# Changing a minibinder against a CDGSH iron-sulfur domain

The target is a CDGSH iron-sulfur domain-containing protein from Actinomycetes.

Target sequence: MSADEDVRTTVCPDGPMLVRGASSWPDDNGELHPVRRPVVAVCRCERSQLAPWCDGTHKALPRGWDTEGKGRPVKK

Starting minibinder: SKRFNKMKKKIKKAIKKVAKKAIKKASKETVKNINEGLQEGIKYIDSIDEKYYYYDENKLIVIDAIYMMEYKAGVDIDVNEALKALQ

Predicted structure:
Amino acid sequence: MSADEDVRTTVCPDGPMLVRGASSWPDDNGELHPVRRPVVAVCRCERSQLAPWCDGTHKALPRGWDTEGKGRPVKK
Amino acid sequence: SKRFNKMKKKIKKAIKKVAKKAIKKASKETVKNINEGLQEGIKYIDSIDEKYYYYDENKLIVIDAIYMMEYKAGVDIDVNEALKALQ
């Protein structure tokens, strides 16, 4: 049985998705992993060694990887 | 428990260390956003329930907190430096 229907997500540009209020999260094979924390960082780059969780690997990818070259503007 | 409280202090210290590093190189507007992100990360750590806590998940907690800070700050926060400070 699904937990709270009020799961909230926030996509970090060129980064993970922050998932709030989930009790489980599926990996790429559909296998459910328990969520034991109020917020988890879910991998979006498909390269994490801790899938489905973010391990920071997306920082090695070129800026704009999640929008095909139209990534978050960076003002210096 | 005393062990759990010590763990929370250690994780908070790690994320505070990287926030301080980011602040030293940031513009005044960015400093404000980093501090707000830091407070959000501290609240997240304090919200973790000891009943469901697993000590082998300390790295995941740091990563969660860092990206909450990074999203709020709008600038890159050095997650690897925070993981080193956890040691």

All structures and binding outcomes described here are computed predictions, not laboratory measurements.

## 1. Y71F+V79A

With Y71F+V79A, computed binding stays about level. In the binder's third helix, Phe71 keeps the packing that Tyr71 makes against target Thr10 and Cys12, and also reaches Pro13. In the fourth helix, shortening Val79 to alanine nearly removes its contact with target Lys59. The tyrosine hydroxyl seems dispensable, though a small gain and loss could be cancelling. The starting design remains the template, the best design so far.

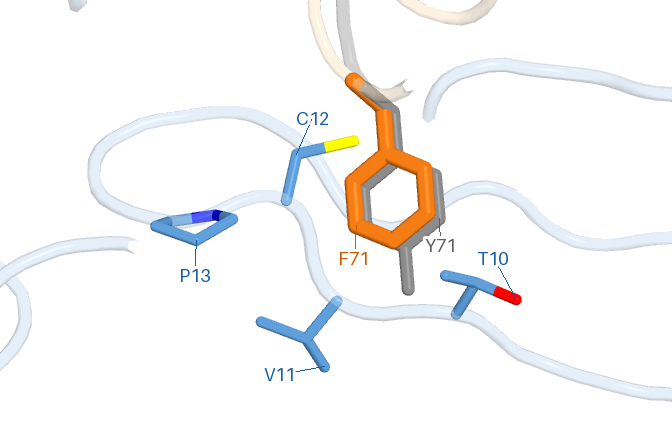
Y71F is shown near target Thr10, Cys12 and Pro13, with the old side chain gray, the new one orange and target residues blue. Dashes in these pictures mark polar contacts in a single prediction; a bond that most other predictions lack is treated as absent in the text.

## 2. Y44I+I63Q

Y44I+I63Q makes little difference in the prediction. Tyr44, in the binder's second helix, lies against target Pro38 and Val39 and hydrogen-bonds to the Val39 backbone; isoleucine keeps only the Val39 packing. In the third helix, Gln63 only grazes target Cys54 and Asp55, where Ile63 packs.

Other contacts may compensate. Binder Tyr67 gains packing on target Ala41 and moves its hydrogen bond from His58 to the Gly56 backbone, while binder Met68 reaches target Leu18. Neither change is kept.

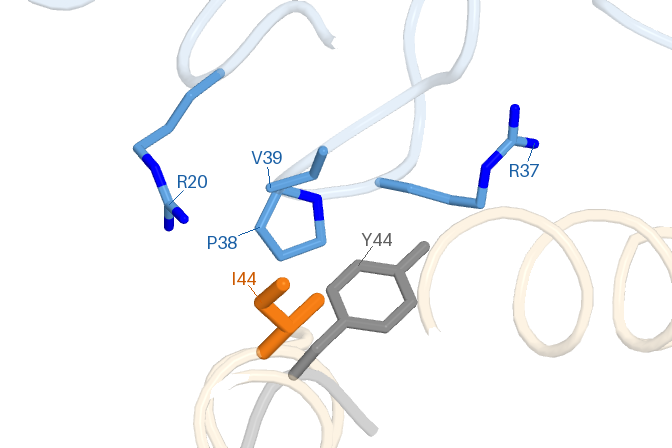
Y44I is shown with target Arg20, Arg37, Pro38 and Val39.

## 3. Y44F+I63T

Y44F+I63T underperforms in silico and is dropped. The mutant cannot be placed reliably on the target, so there are no new contacts to examine. Phenylalanine lacks the hydroxyl of Tyr44, but so does the tolerated isoleucine of mutant 2. Small, polar Thr63 may be a poor cover for target Cys54 and Asp55, although the two changes cannot be separated.

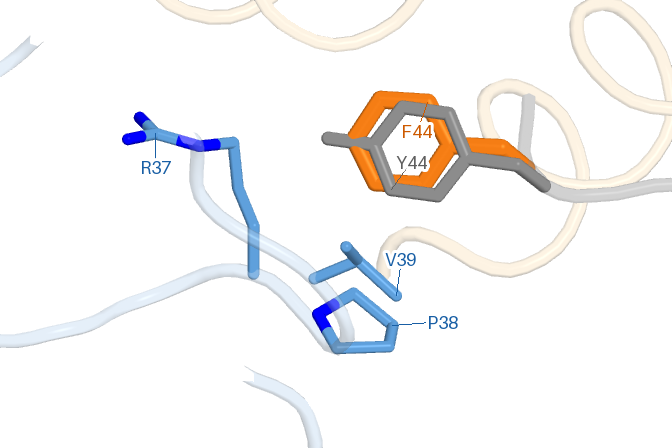
Y44F is shown beside target Arg37, Pro38 and Val39.

## 4. E40D+E57D

The prediction for E40D+E57D is essentially unchanged, and the template stays. Binder position 40, in the second helix, makes no lasting target contact with either acid. Glu57, in the third helix, forms salt bridges with target Arg36 and Arg37, which the shorter aspartate loses. Asp57 still puts negative charge near these arginines, which may be enough.

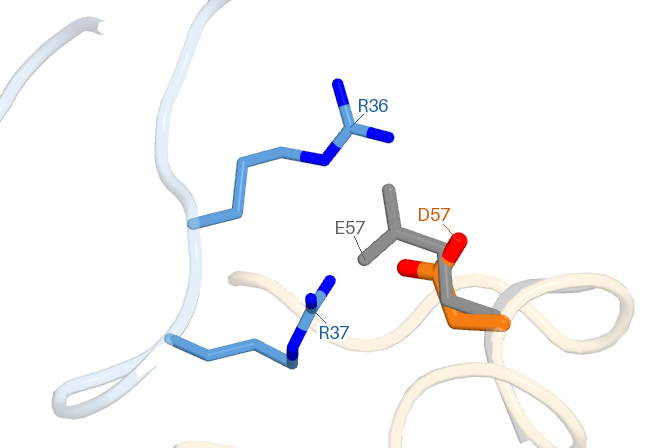
E57D is shown with target Arg36 and Arg37.

## 5. Y52K

Y52K comes out ahead in the prediction and becomes the template. Position 52 lies in the loop between the binder's second and third helices, and both tyrosine and lysine merely brush target Arg36. The contacts do not explain the gain. One possibility is that lysine suits a solvent-facing loop better than an aromatic ring does.

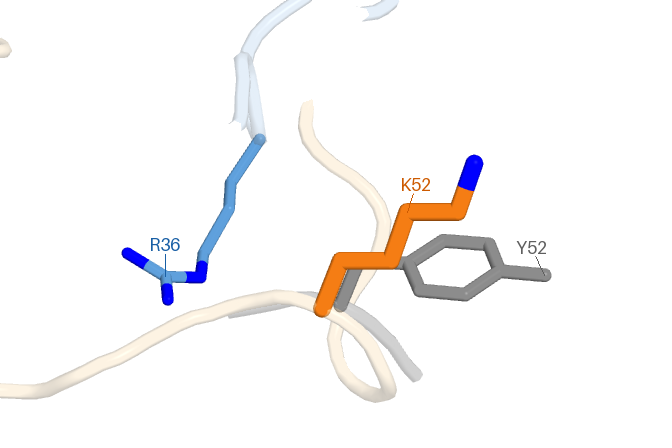
Y52K is shown next to target Arg36.

## 6. E57A

Computed binding goes down with E57A, so Glu57 stays. Alanine loses the salt bridges to target Arg36 and Arg37, and a new hydrogen bond from binder Tyr54 to Arg37 evidently does not make up for it. Aspartate also loses those bridges in mutant 4, yet without a penalty. The comparison suggests that negative charge here matters more than exact pairing.

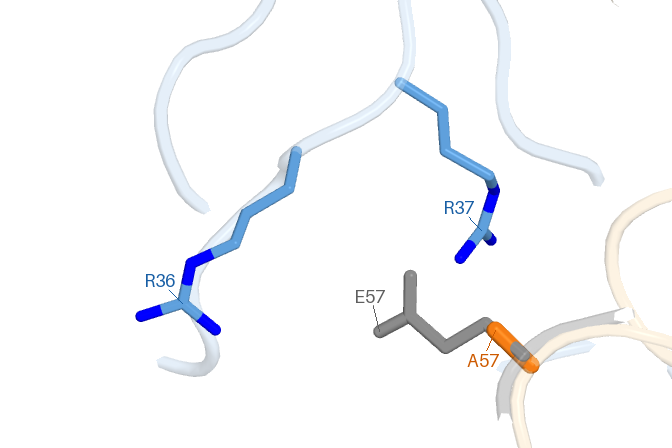
E57A is shown facing target Arg36 and Arg37.

## 7. S47G+D76S

S47G+D76S is expected neither to help nor to hurt. Binder position 47, in the second helix, only skims target Pro38 as serine or glycine. In the loop after the third helix, Asp76 forms a salt bridge with target Lys59, and Ser76 substitutes a hydrogen bond, so a neutral polar partner may suffice. Elsewhere, binder Glu57 gains packing on target Arg36, and binder Tyr44 loses a hydrogen bond it makes to target Arg37 in the template. The changes are not kept.

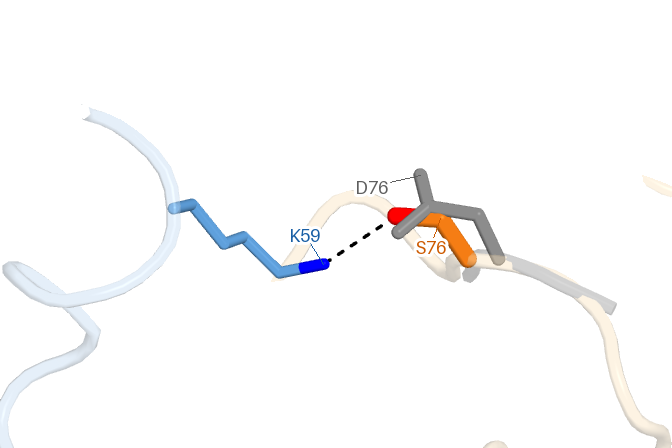
D76S is shown with target Lys59.

## 8. Y54K+I63L

Y54K+I63L outperforms the template in silico and replaces it. Binder Lys54, in the same loop as Lys52, packs on target Arg36 as the tyrosine does, presumably through its hydrocarbon stem. Leu63 keeps the contact with target Asp55 but gives up Cys54.

Binder Tyr67 now packs on target Leu18 and Ala41 and hydrogen-bonds to the Gly56 backbone instead of His58. Binder Tyr44 loses packing on target Arg37, and binder Asp64 loses it on target Val40. A similar Tyr67 shift brings no net gain in mutant 2, so it may not be the cause. Leucine's stronger preference for helices could contribute, but neither change is tested alone.

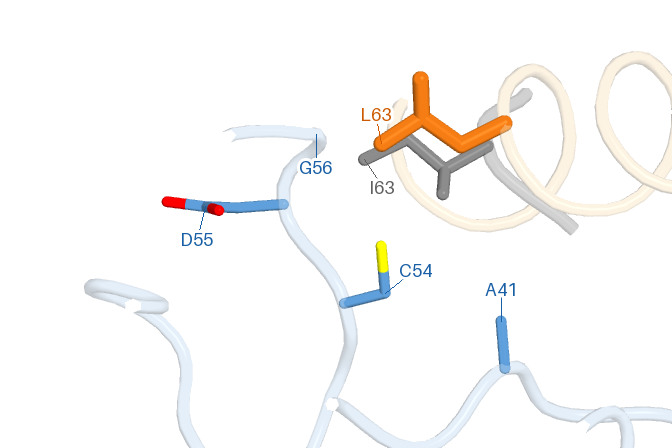
I63L is shown near target Ala41, Cys54, Asp55 and Gly56.

## 9. Y55E+Y67W

Computed binding goes up with Y55E+Y67W, and both changes are carried forward. Tyr67, midway along the binder's third helix, packs on target Pro16, Leu18, Ala41, Cys54 and His58. Tryptophan gives up Ala41 and the hydrogen bond to Gly56, but keeps the rest and adds packing on Gly56 and Lys59. Its broader ring plausibly covers this partly nonpolar patch better.

Binder position 55 has no persistent target contact before or after. Glutamate could still contribute, since negative charge tends to stabilize the start of a helix, so the credit cannot go to Trp67 alone.

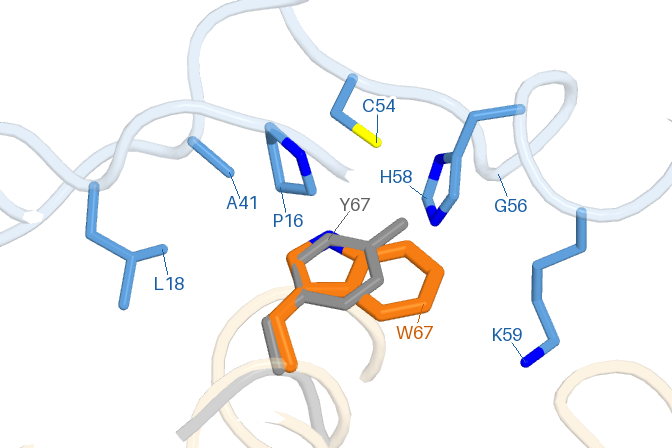
Y67W is shown among target Pro16, Leu18, Ala41, Cys54, Gly56, His58 and Lys59.

## 10. E57G+I61Y

E57G+I61Y falls far behind in the prediction and is discarded. Gly57 loses the salt bridge to target Arg37. One helical turn along, Tyr61 packs on that arginine as Ile61 does, while binder Trp67 loses contact with target Leu18. Removing the charge fits the penalty seen with E57A. Glycine may also loosen the helix, and the bulkier Tyr61 may add to the cost.

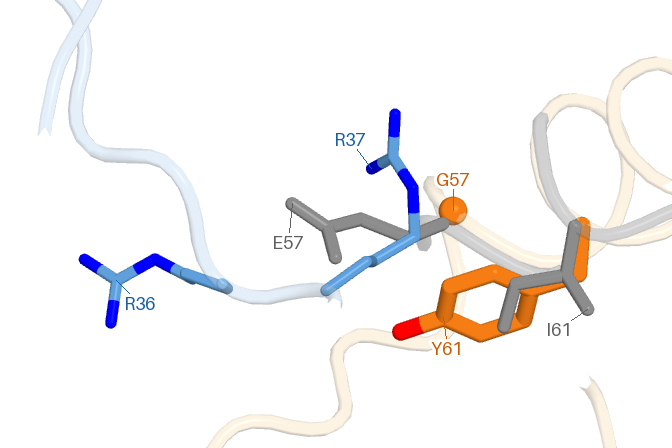
E57G+I61Y is shown with target Arg36 and Arg37.

## 11. Y44I

Y44I alone leaves computed binding about where it is. Isoleucine still packs on target Pro38 and Val39, but cannot make the tyrosine's hydrogen bonds to Arg37 and the Val39 backbone. Binder Leu60 also loses target Arg37, and binder Trp67 loses target Leu18. As in mutant 2, nonpolar packing seems sufficient at position 44. The template keeps its tyrosine.

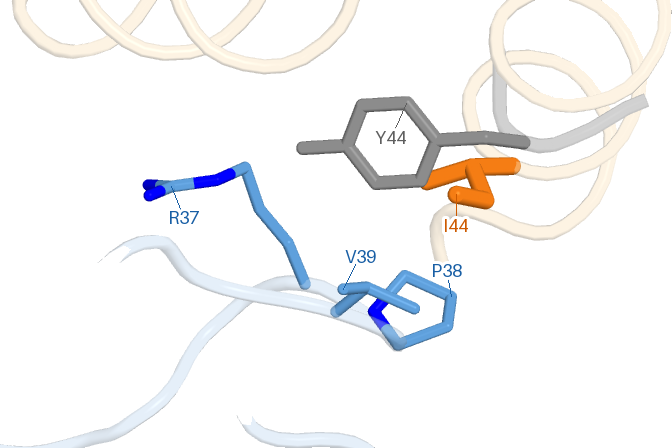
Y44I is shown against target Arg37, Pro38 and Val39.

## 12. L60I+E70P

L60I+E70P is expected to hurt badly and is not kept. In the template's third helix, Leu60 packs on target Arg37 and Trp53, and Glu70 forms a salt bridge with target Lys59. The mutant yields no trustworthy model of the complex. Proline is the likelier cause, since it removes the charge and disrupts helical hydrogen bonding, but isoleucine's branching near the backbone could also spoil the fit.

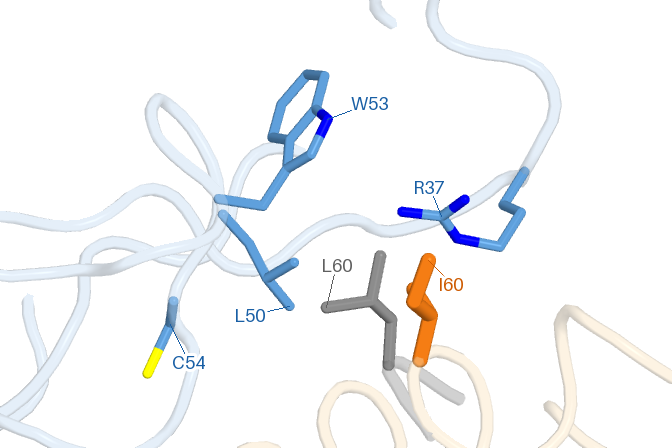
L60I is shown with target Arg37, Leu50, Trp53 and Cys54.

## 13. E57Y+E70W

Computed binding drops sharply with E57Y+E70W, and the template stands. Large neutral rings replace the binder glutamates that pair with target Arg37 and Lys59. The mutant's position on the target is too uncertain to read contacts from. Lost charge complementarity is a reasonable inference, consistent with the other changes at 57, though crowding may also matter.

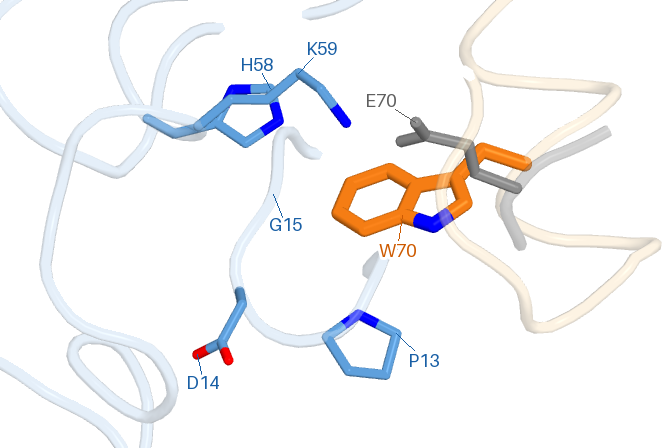
E70W, with the mutant laid onto the template's pose, is shown near target Pro13, Asp14, Gly15, His58 and Lys59.

## 14. D64Y

D64Y underperforms by a wide margin in silico, so Asp64 stays. This residue in the binder's third helix forms a salt bridge with target Arg37, whereas tyrosine packs on Leu18 and Val39. Binder Ile48 gains contact with Arg37, but binder Tyr44, Trp67 and Met68 lose their packing on target Pro38, Lys59 and Val39, respectively. The ring appears both to deprive the arginine of a partner and to displace its own neighbors.

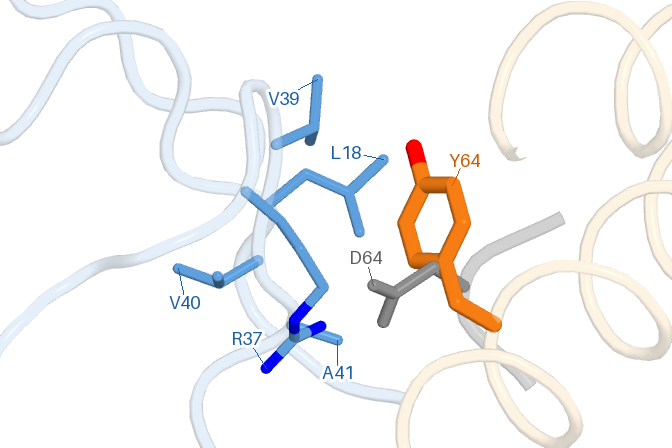
D64Y is shown with target Leu18, Arg37, Val39, Val40 and Ala41.

## 15. D56E+V79I

D56E+V79I is expected to help and becomes the template. Binder position 56, early in the third helix, has no stable target contact with either acid, and Ile79 packs on target Lys59 just as valine does. With the same contact partners, the reason is uncertain. Isoleucine may cover more of the lysine's stem, although Ala79 is tolerated in mutant 1, and glutamate may favor the helix more than aspartate.

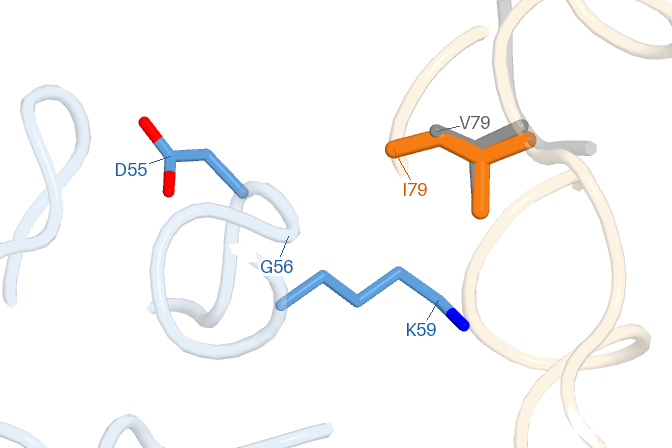
V79I is shown near target Asp55, Gly56 and Lys59.

## 16. A73D

A73D comes out behind in the prediction and is dropped. Neither residue makes sustained contact with the target from this position late in the binder's third helix, so the interface offers no explanation. Aspartate forms helices less readily than alanine, and its charge is unfavorable near a helix's C-terminal end, so it may weaken the binder's own fold.

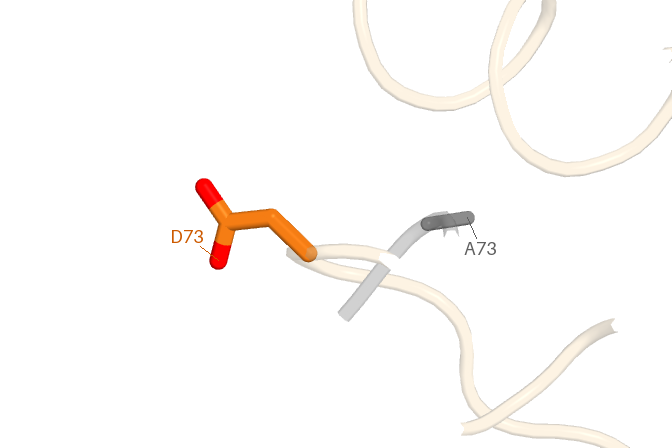
A73D is shown with no target residue close enough to draw.

## The final design

Mutant 15 is the best design, carrying Y52K+Y54K+Y55E+D56E+I63L+Y67W+V79I. It comes out far ahead of the starting design in the prediction, and its interface is modelled with confidence.

Final sequence: SKRFNKMKKKIKKAIKKVAKKAIKKASKETVKNINEGLQEGIKYIDSIDEKKYKEEENKLIVLDAIWMMEYKAGVDIDINEALKALQ

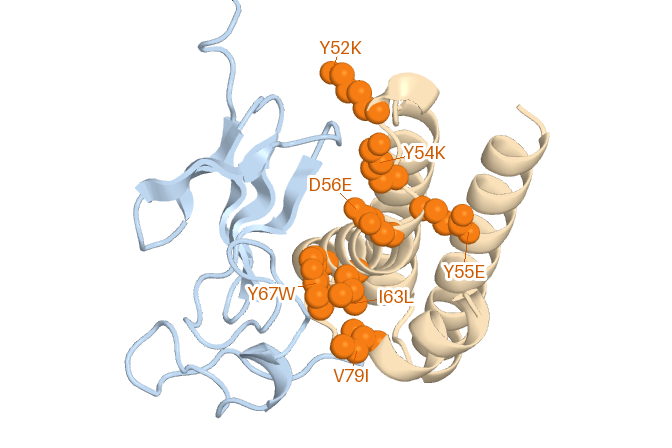
The whole final complex is shown with the target pale blue, the binder pale orange and side chains that differ from the start as orange spheres.

## What this target wants from a binder

The predictions favor a binder helix that sets acids against the target's basic residues and a broad aromatic ring between them. Binder Glu57 pairs with target Arg36 and Arg37, and Asp64 with Arg37. The evidence is clearest at these two positions, where every neutral replacement is part of a mutant with lower computed binding. Binder Glu70 and Asp76 pair with target Lys59, although serine is tolerated at 76. In the final model, binder Glu40 also pairs with target Arg20.

The favored designs place Trp67 over target Pro16, Leu18, Cys54, Gly56, His58 and Lys59. Nonpolar binder side chains complete the surface: Leu60 and Ile61 on target Arg37, Leu63 on Asp55, Met68 on Val39 and Ile79 on Lys59. Position 44 accepts tyrosine or isoleucine against target Pro38 and Val39, and position 71 accepts tyrosine or phenylalanine against target Thr10 and Cys12. In the binder loop beside target Arg36, lysines at 52 and 54 accompany better predicted binding than the original tyrosines.

The predictions argue against removing the charge at binder position 57, putting a bulky ring at 64, or replacing Glu70 with proline or tryptophan, though those last changes appear only in pairs. They also suggest avoiding residues that weaken the third helix, even at positions that do not touch the target.